Student: The target is the ribosomal silencing factor RsfS from a gammaproteobacterium: MKTRDLLELSLSALNEVKGKDISCLEVSELTDLTDFMVIVTGNTIRQVRALADNLIVSAKRNDVKIIGVEGYSEGDWTLVDLGDLVVHIMLPEARKFYDLEKLWAIHLRADTDQDF

The starting minibinder is: NRARILVLELFLAYAEEILEDLKEAAEEGDEEALEEAAEKLKEFIEIVVHFLRGIGLVEPEEFEVEFETPEEPIETAEEIIEVLREAIEELRAQ

The two are predicted to dock like this:
Amino acid sequence: MKTRDLLELSLSALNEVKGKDISCLEVSELTDLTDFMVIVTGNTIRQVRALADNLIVSAKRNDVKIIGVEGYSEGDWTLVDLGDLVVHIMLPEARKFYDLEKLWAIHLRADTDQDF
Amino acid sequence: NRARILVLELFLAYAEEILEDLKEAAEEGDEEALEEAAEKLKEFIEIVVHFLRGIGLVEPEEFEVEFETPEEPIETAEEIIEVLREAIEELRAQ
């Protein structure tokens, strides 16, 4: 599956469960681990889990391997590793505290925003 | 562990930028730039420590955050970078 198709599949799955403030960052120049990082907010631990569950189900239905899932039990920050894409599903407090987009902005002097 | 290593790589890259800013400010004698970079470092230490504790890695609780000379925040930034590199290696070994 092409990375753009994986991104579209993932964004659709997150929107189905009303994921909020979806941000997509290209990270291939910083790390060899993945190509994109998606950050999305779930307002409750239950919604964070539902976002993760729907993403995983959608990926499996499209023959995408789930490489890893971290933080599912705690629910304040769940990481779903789809290979070329890693999805960060966070409570509002966790997202504000870590502020991953700010950390990323230092390395992206030119906005590399892509049509996703 | 790959996703957590990604977060640590983000942290490492950010720490390296802070270190570069600190060194540049110290070389130029730019006290305002030095204070700004040192403040970023203080805020970042809290984030790193919180993340490492959350994933079960043991970290020193005594990063120096009160700086009297330009060299002190540089030394602290270098220590954070080493801690992050060790954390990445630890997770890769798992």

Where do they meet?

Tutor: All structures and outcomes here are predictions, not measurements. The binder's first helix crosses target Leu33, strand residues including Glu70, Trp77, Leu79 and Asp81, and helical Leu103 and Ile106. Its second helix covers target Phe97 and Tyr98. Each mutant is built on and compared with the reference, the best binder so far.

Student: What does p.Arg2Met/p.Arg4Ala do?

Tutor: Predicted binding is reduced, and no reliable pose emerges. In the reference, these first-helix arginines form salt bridges, Arg2 with target Asp81 and Arg4 with Glu70. Neither replacement can pair with an acid.

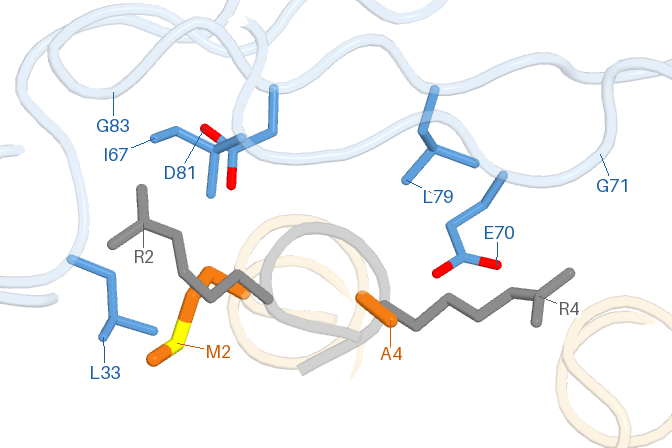
p.Arg2Met/p.Arg4Ala near target Glu70 and Asp81, with old side chains gray, new ones orange and target residues blue. In every panel, a dashed line is a polar contact in that particular model; a bond that most other predictions lack is treated as absent in the text.

Student: And p.Ala13Asn/p.Glu17Gln, further along that helix?

Tutor: It ranks higher and becomes the reference. Ala13 rests against target His107, whereas Asn13 only brushes Leu30, Ile106 and His107. Gln17 keeps the glutamate's contact with target Ile106. These contacts don't explain the gain.

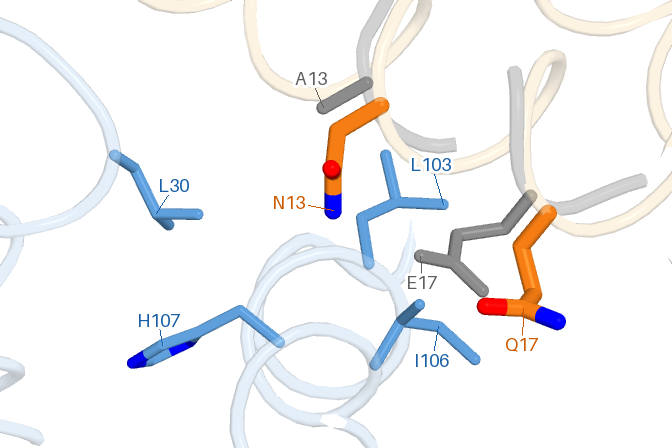
p.Ala13Asn/p.Glu17Gln beside target Leu30, Ile106 and His107.

Student: What about p.Glu27Ala/p.Leu34Phe?

Tutor: Predicted binding is essentially unchanged, so the reference stays. These positions, in the first and second helices, have no lasting target contact before or after.

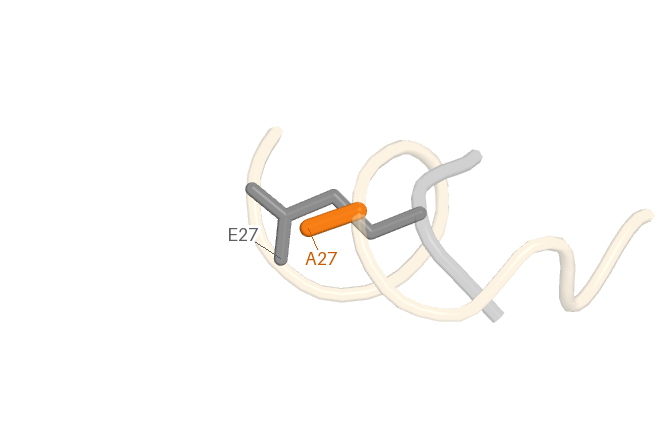
p.Glu27Ala, with no target residue near enough to draw.

Student: How does p.Arg2Met/p.Asn13Gln fare?

Tutor: Computed binding goes down sharply. Met2 still touches target Asp81 but loses arginine's salt bridge and its hydrogen bonds to the Leu33 and Gly83 backbone. Gln13 hydrogen-bonds to target Thr31 and Asp32, but in a shifted pose, suggesting that an anchor has gone.

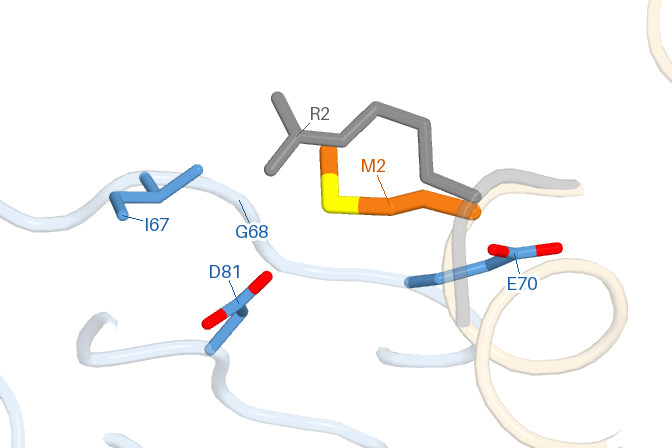
p.Arg2Met near target Glu70 and Asp81, with the old binder overlaid on the new pose.

Student: And p.Arg4Tyr/p.Ile45Val?

Tutor: The modelled interface improves greatly, making this the reference. Tyr4 gives up the salt bridge but lies against both target Glu70 and Leu79, while binder Leu10 gains target Leu100 and Trp104. A broad ring plausibly covers this strand surface better. Position 45, in the second helix, makes no stable target contact, though its contribution cannot be excluded.

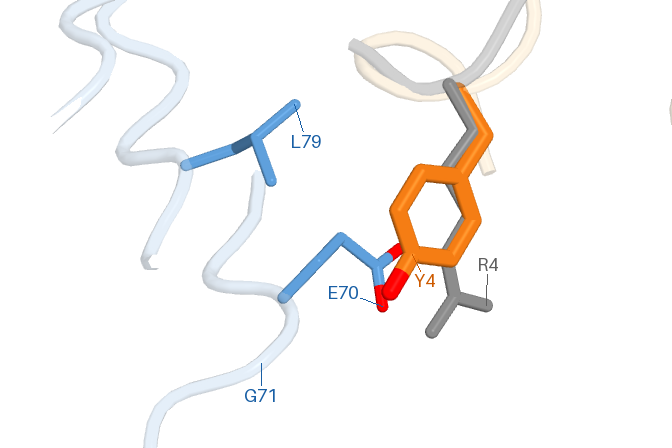
p.Arg4Tyr beside target Glu70 and Leu79.

Student: What if first-helix charges are reversed, with p.Glu20Lys/p.Glu24Arg?

Tutor: It ranks about level and isn't kept. Neither glutamate holds on to the target, nor does Lys20. Arg24 approaches the similarly charged target Arg109 without evident net cost.

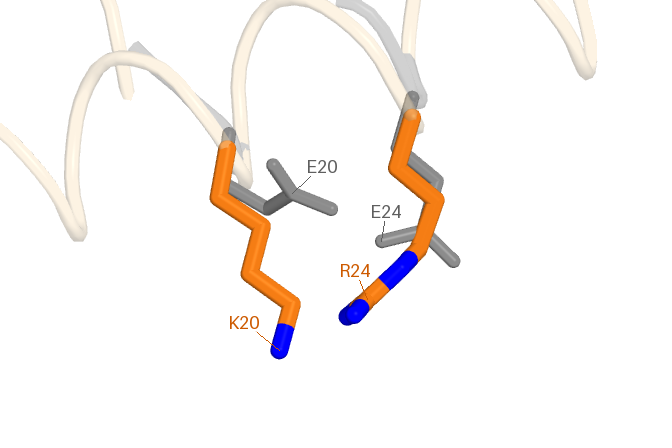
p.Glu20Lys/p.Glu24Arg, with no target residue near enough to draw.

Student: What happens with p.Arg2Lys/p.Glu9Asp?

Tutor: It is a far poorer predicted binder. Lys2 remains positive but only grazes target Leu33 and Asp81, probably because an amine cannot reproduce arginine's spread of hydrogen bonds. The shorter Asp9 also loses Glu9's hydrogen bond to target Thr31, so either could be responsible.

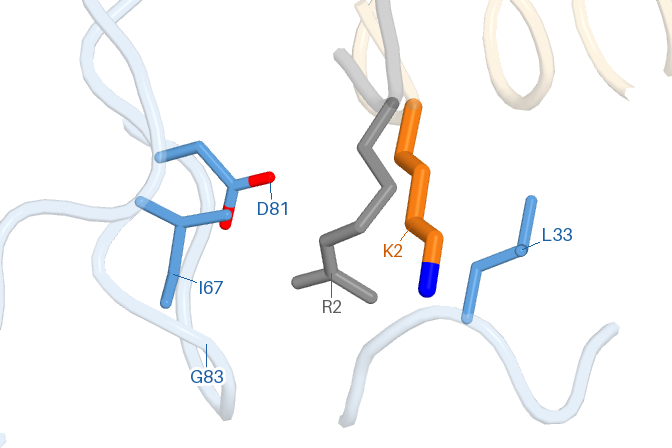
p.Arg2Lys near target Leu33, Asp81 and Gly83.

Student: And p.Arg2Leu/p.Lys40Thr?

Tutor: Predicted binding is greatly reduced. Leu2 scarcely reaches target Leu33 and offers Asp81 no charge. In the second helix, Thr40 removes a positive charge near target Arg109, but any relief is apparently outweighed.

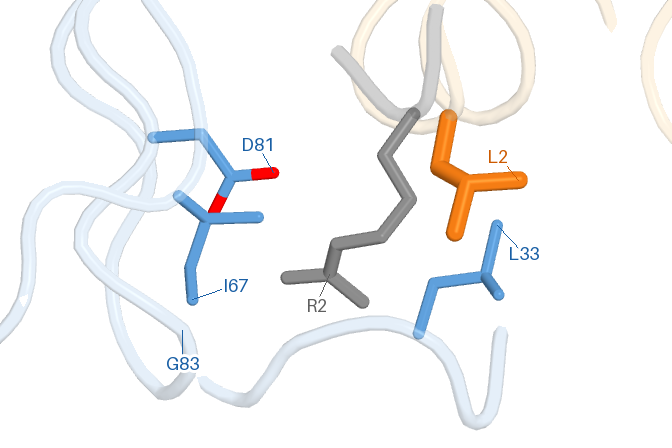
p.Arg2Leu near target Leu33, Ile67 and Asp81.

Student: How about p.Arg2Ala/p.Glu46Arg?

Tutor: The modelled interface deteriorates markedly. Ala2 is too small to replace arginine's packing and cannot make its polar contacts. In the second helix, Arg46 only skims target Phe97, which Glu46 lies against. Both losses may matter.

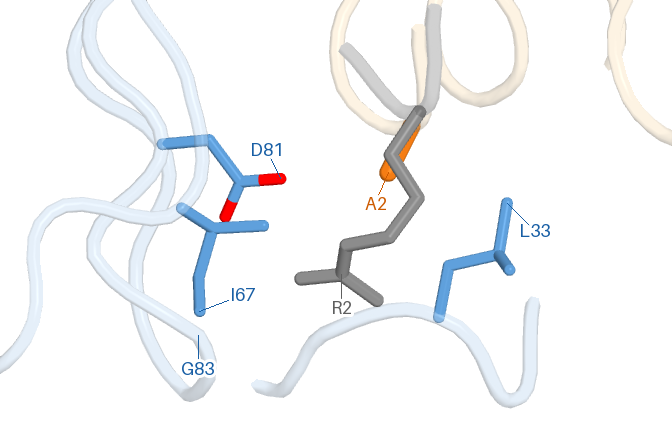
p.Arg2Ala near target Leu33, Ile67 and Asp81.

Student: What comes of p.Tyr4Lys/p.Phe51Leu?

Tutor: It ranks much lower. Lys4 finds no stable partner where tyrosine covers target Glu70 and Leu79. Second-helix Leu51 keeps target Tyr98 but loses Trp77, so aromatic packing disappears in both places.

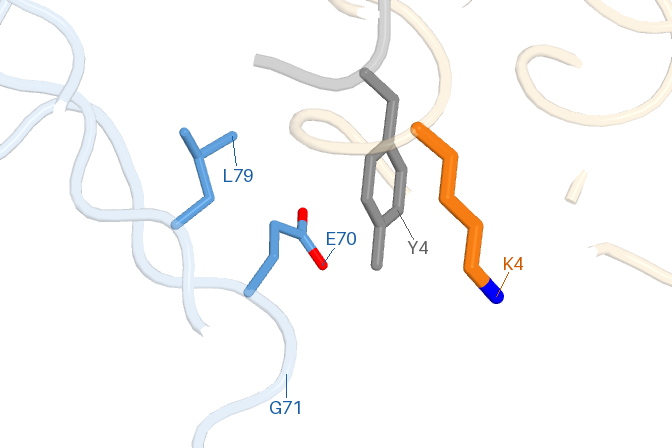
p.Tyr4Lys near target Glu70 and Leu79.

Student: And p.Tyr4Arg/p.Phe51Leu?

Tutor: Computed binding again goes down steeply. Arg4 regains the salt bridge with target Glu70 but misses Leu79. Leu51 now touches both target Trp77 and Tyr98, yet binder Phe11 loses Tyr98, as in the previous mutant. The charge pair seemingly cannot compensate for the missing rings.

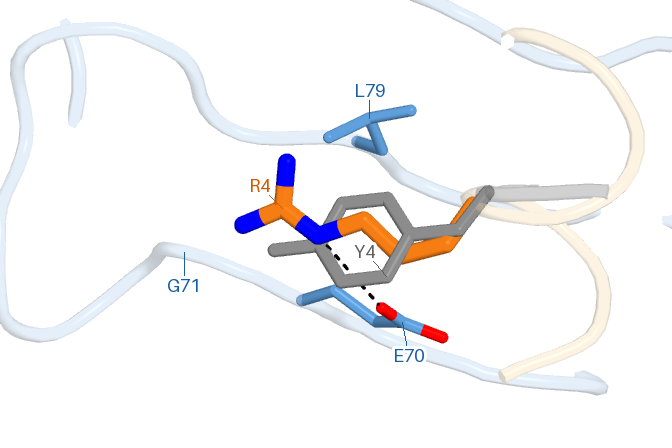
p.Tyr4Arg near target Glu70 and Leu79.

Student: What about adding hydroxyls, with p.Phe11Tyr/p.Phe51Tyr?

Tutor: Predicted binding is strongly reduced. First-helix Tyr11 keeps target Leu103 but exchanges Tyr98 for Leu100, which binder Leu10 loses. Tyr51 retains target Trp77 and Tyr98. Perhaps this hydrophobic patch accommodates a hydroxyl poorly, though neither mutation is tested alone.

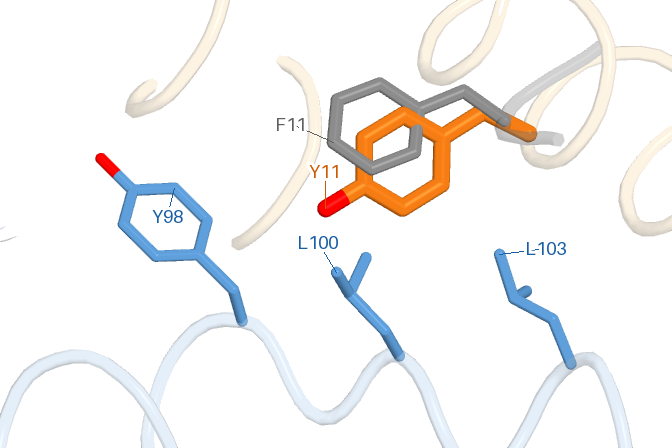
p.Phe11Tyr among target Tyr98, Leu100 and Leu103.

Student: And p.Leu6Arg/p.Ile88Ala?

Tutor: This is a much poorer predicted binder. First-helix Leu6 nestles against target Thr31, Thr34 and Val86. Arg6 instead pairs with target Asp81, the pose moves, and Arg2 loses its hydrogen bond to Leu33. The new charge may compete with Arg2. Binder position 88 is away from the interface, though trimming it could loosen the third helix.

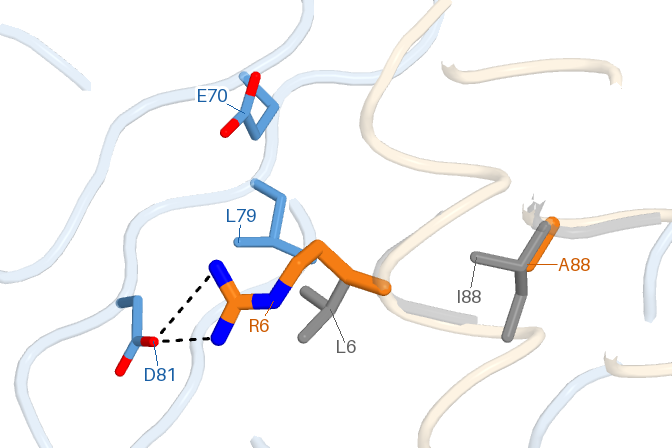
p.Leu6Arg near target Leu79 and Asp81, with the old binder overlaid on the new pose.

Student: How does p.Leu6Phe/p.Leu10Tyr do?

Tutor: It ranks far lower. Phe6 moves onto target Leu33, Leu79 and His88, keeping Val86, while Tyr10 trades Leu100 and Trp104 for Val27, Leu30 and Thr31. The binder shifts, and Arg2 loses its hold on target Ile67 and the Leu33 backbone. Together, the rings seem too bulky for the original fit.

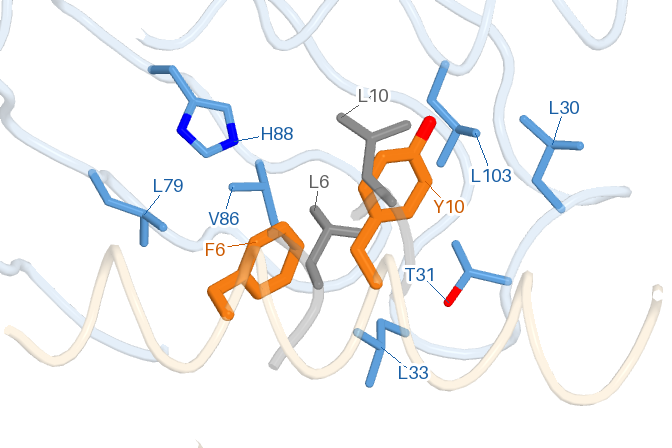
p.Leu6Phe/p.Leu10Tyr among target Leu30, Leu33, Val86 and Leu103.

Student: And p.Tyr4Phe/p.Glu46Asp?

Tutor: Computed binding goes down a long way. Phe4 keeps target Leu79 but loses Glu70, and the shorter Asp46 loses Phe97. Binder Leu10 also slips off target Leu100 and Leu103. Tyrosine's polar tip may suit the acidic neighbour, but Asp46 could equally explain the drop.

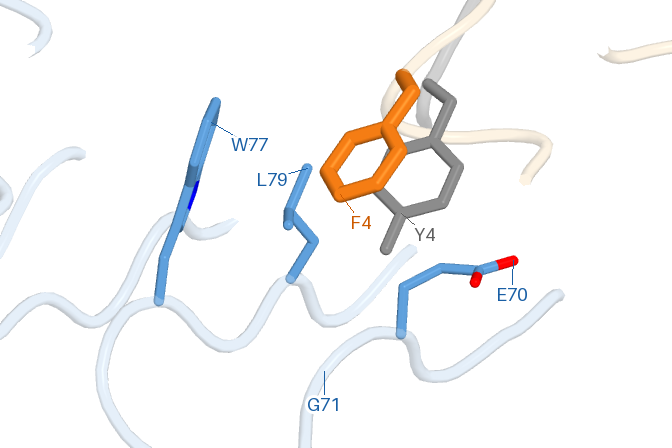
p.Tyr4Phe near target Glu70 and Leu79.

Student: What does p.Leu6Ile/p.Glu24Arg give?

Tutor: Predicted binding is improved, and this becomes the reference. Ile6 keeps target Thr34 and exchanges Thr31 and Val86 for Leu33. Arg24 again sits near target Arg109. Since it made little difference alongside Lys20, the likelier cause is isoleucine, just as hydrophobic as leucine but differently branched.

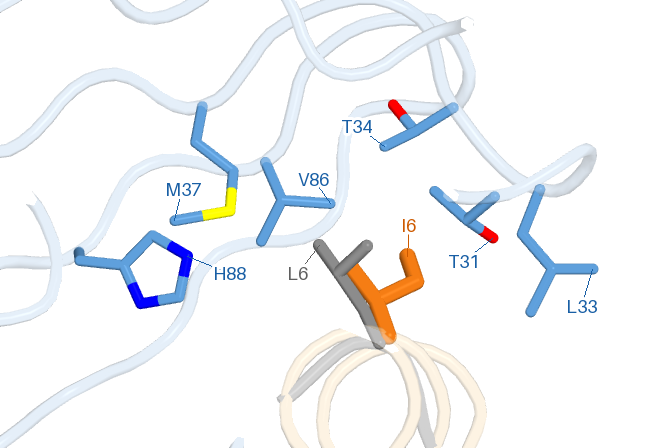
p.Leu6Ile among target Thr31, Leu33, Thr34 and Val86.

Student: What about p.Ala3Pro/p.Val65Thr?

Tutor: The modelled interface deteriorates severely. Ala3, early in the first helix, touches target Leu79. Pro3 adds Glu70 and Trp77, but the pose changes, and Arg2 leaves target Leu33 and pairs with Asp76. Binder loop position 65 has no regular target contact either way.

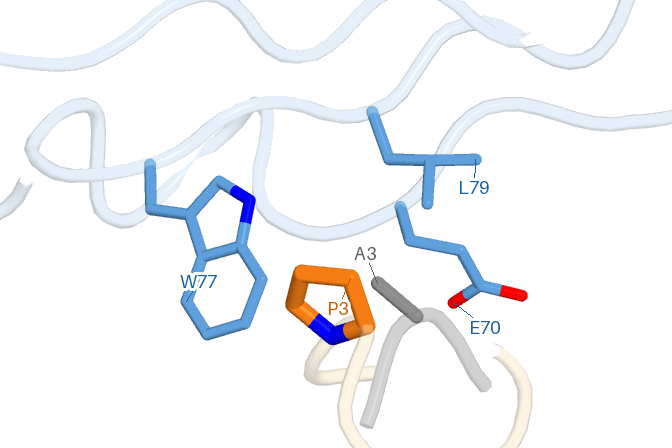
p.Ala3Pro near target Glu70, Trp77 and Leu79, with the old binder overlaid on the new pose.

Student: And p.Asn1Gly/p.Lys23Arg?

Tutor: Computed binding holds about steady, and the reference stays. The binder's first residue hydrogen-bonds to target Glu70 through its backbone, which glycine does too. First-helix position 23 remains uninvolved.

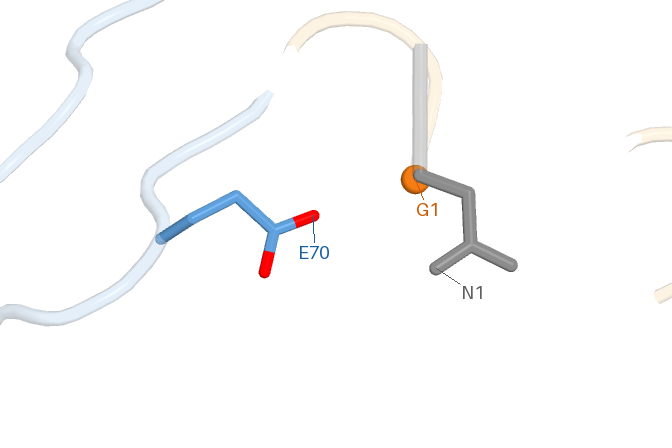
p.Asn1Gly beside target Glu70.

Student: What happens with p.Ala3Pro/p.Ala26Val?

Tutor: Predicted binding is heavily reduced. Pro3 again spreads onto target Glu70 and Trp77, and Arg2 is displaced toward Asp76, while first-helix position 26 has no lasting target contact. The same shift with a different companion mutation implicates proline, whose rigid ring may not fit where a methyl does.

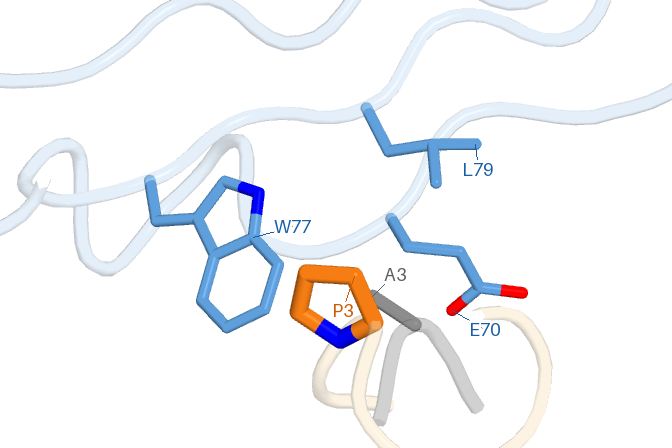
p.Ala3Pro beside target Glu70, Trp77 and Leu79, with the old binder superposed on the new pose.

Student: Which design is best overall?

Tutor: The one carrying p.Arg4Tyr/p.Leu6Ile/p.Ala13Asn/p.Glu17Gln/p.Glu24Arg/p.Ile45Val. It ranks far above the start, with a confidently predicted interface: NRAYIIVLELFLNYAEQILEDLKRAAEEGDEEALEEAAEKLKEFVEIVVHFLRGIGLVEPEEFEVEFETPEEPIETAEEIIEVLREAIEELRAQ

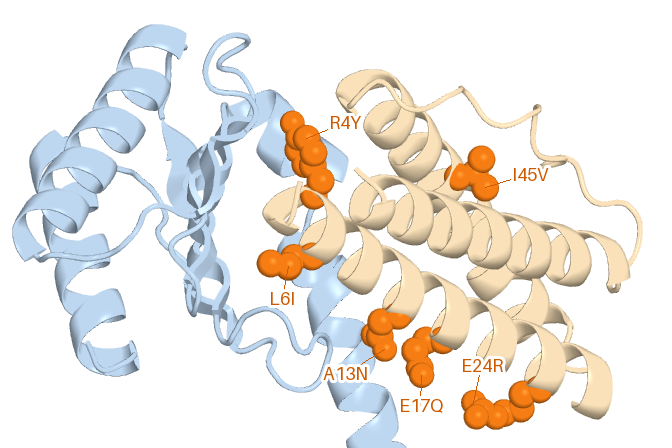
The final complex, with the target pale blue, the binder pale orange and side chains differing from the start as orange spheres.

Student: So what does this target want?

Tutor: Bearing in mind that mutations come in pairs, the predictions favor arginine at binder position 2, bridging to target Asp81 and hydrogen-bonding to the Leu33 and Gly83 backbone. They favor small Ala3, and Tyr4 over target Glu70 and Leu79. Aliphatic Ile6 suits target Leu33 and Thr34, as Leu10 suits Met37, Leu100, Leu103 and Trp104.

Phenylalanines at binder positions 11 and 51 are preferred around target Tyr98, with glutamates at 9 and 46 reaching target Thr31 and Phe97. The neutral amides Asn13 and Gln17 are favored together, for unclear reasons.

The models argue against replacing binder Arg2, proline at 3, a positive charge at 6, rings at both 6 and 10, and hydroxyls at both 11 and 51. Above all, avoid new contacts that come at the cost of dislodging Arg2.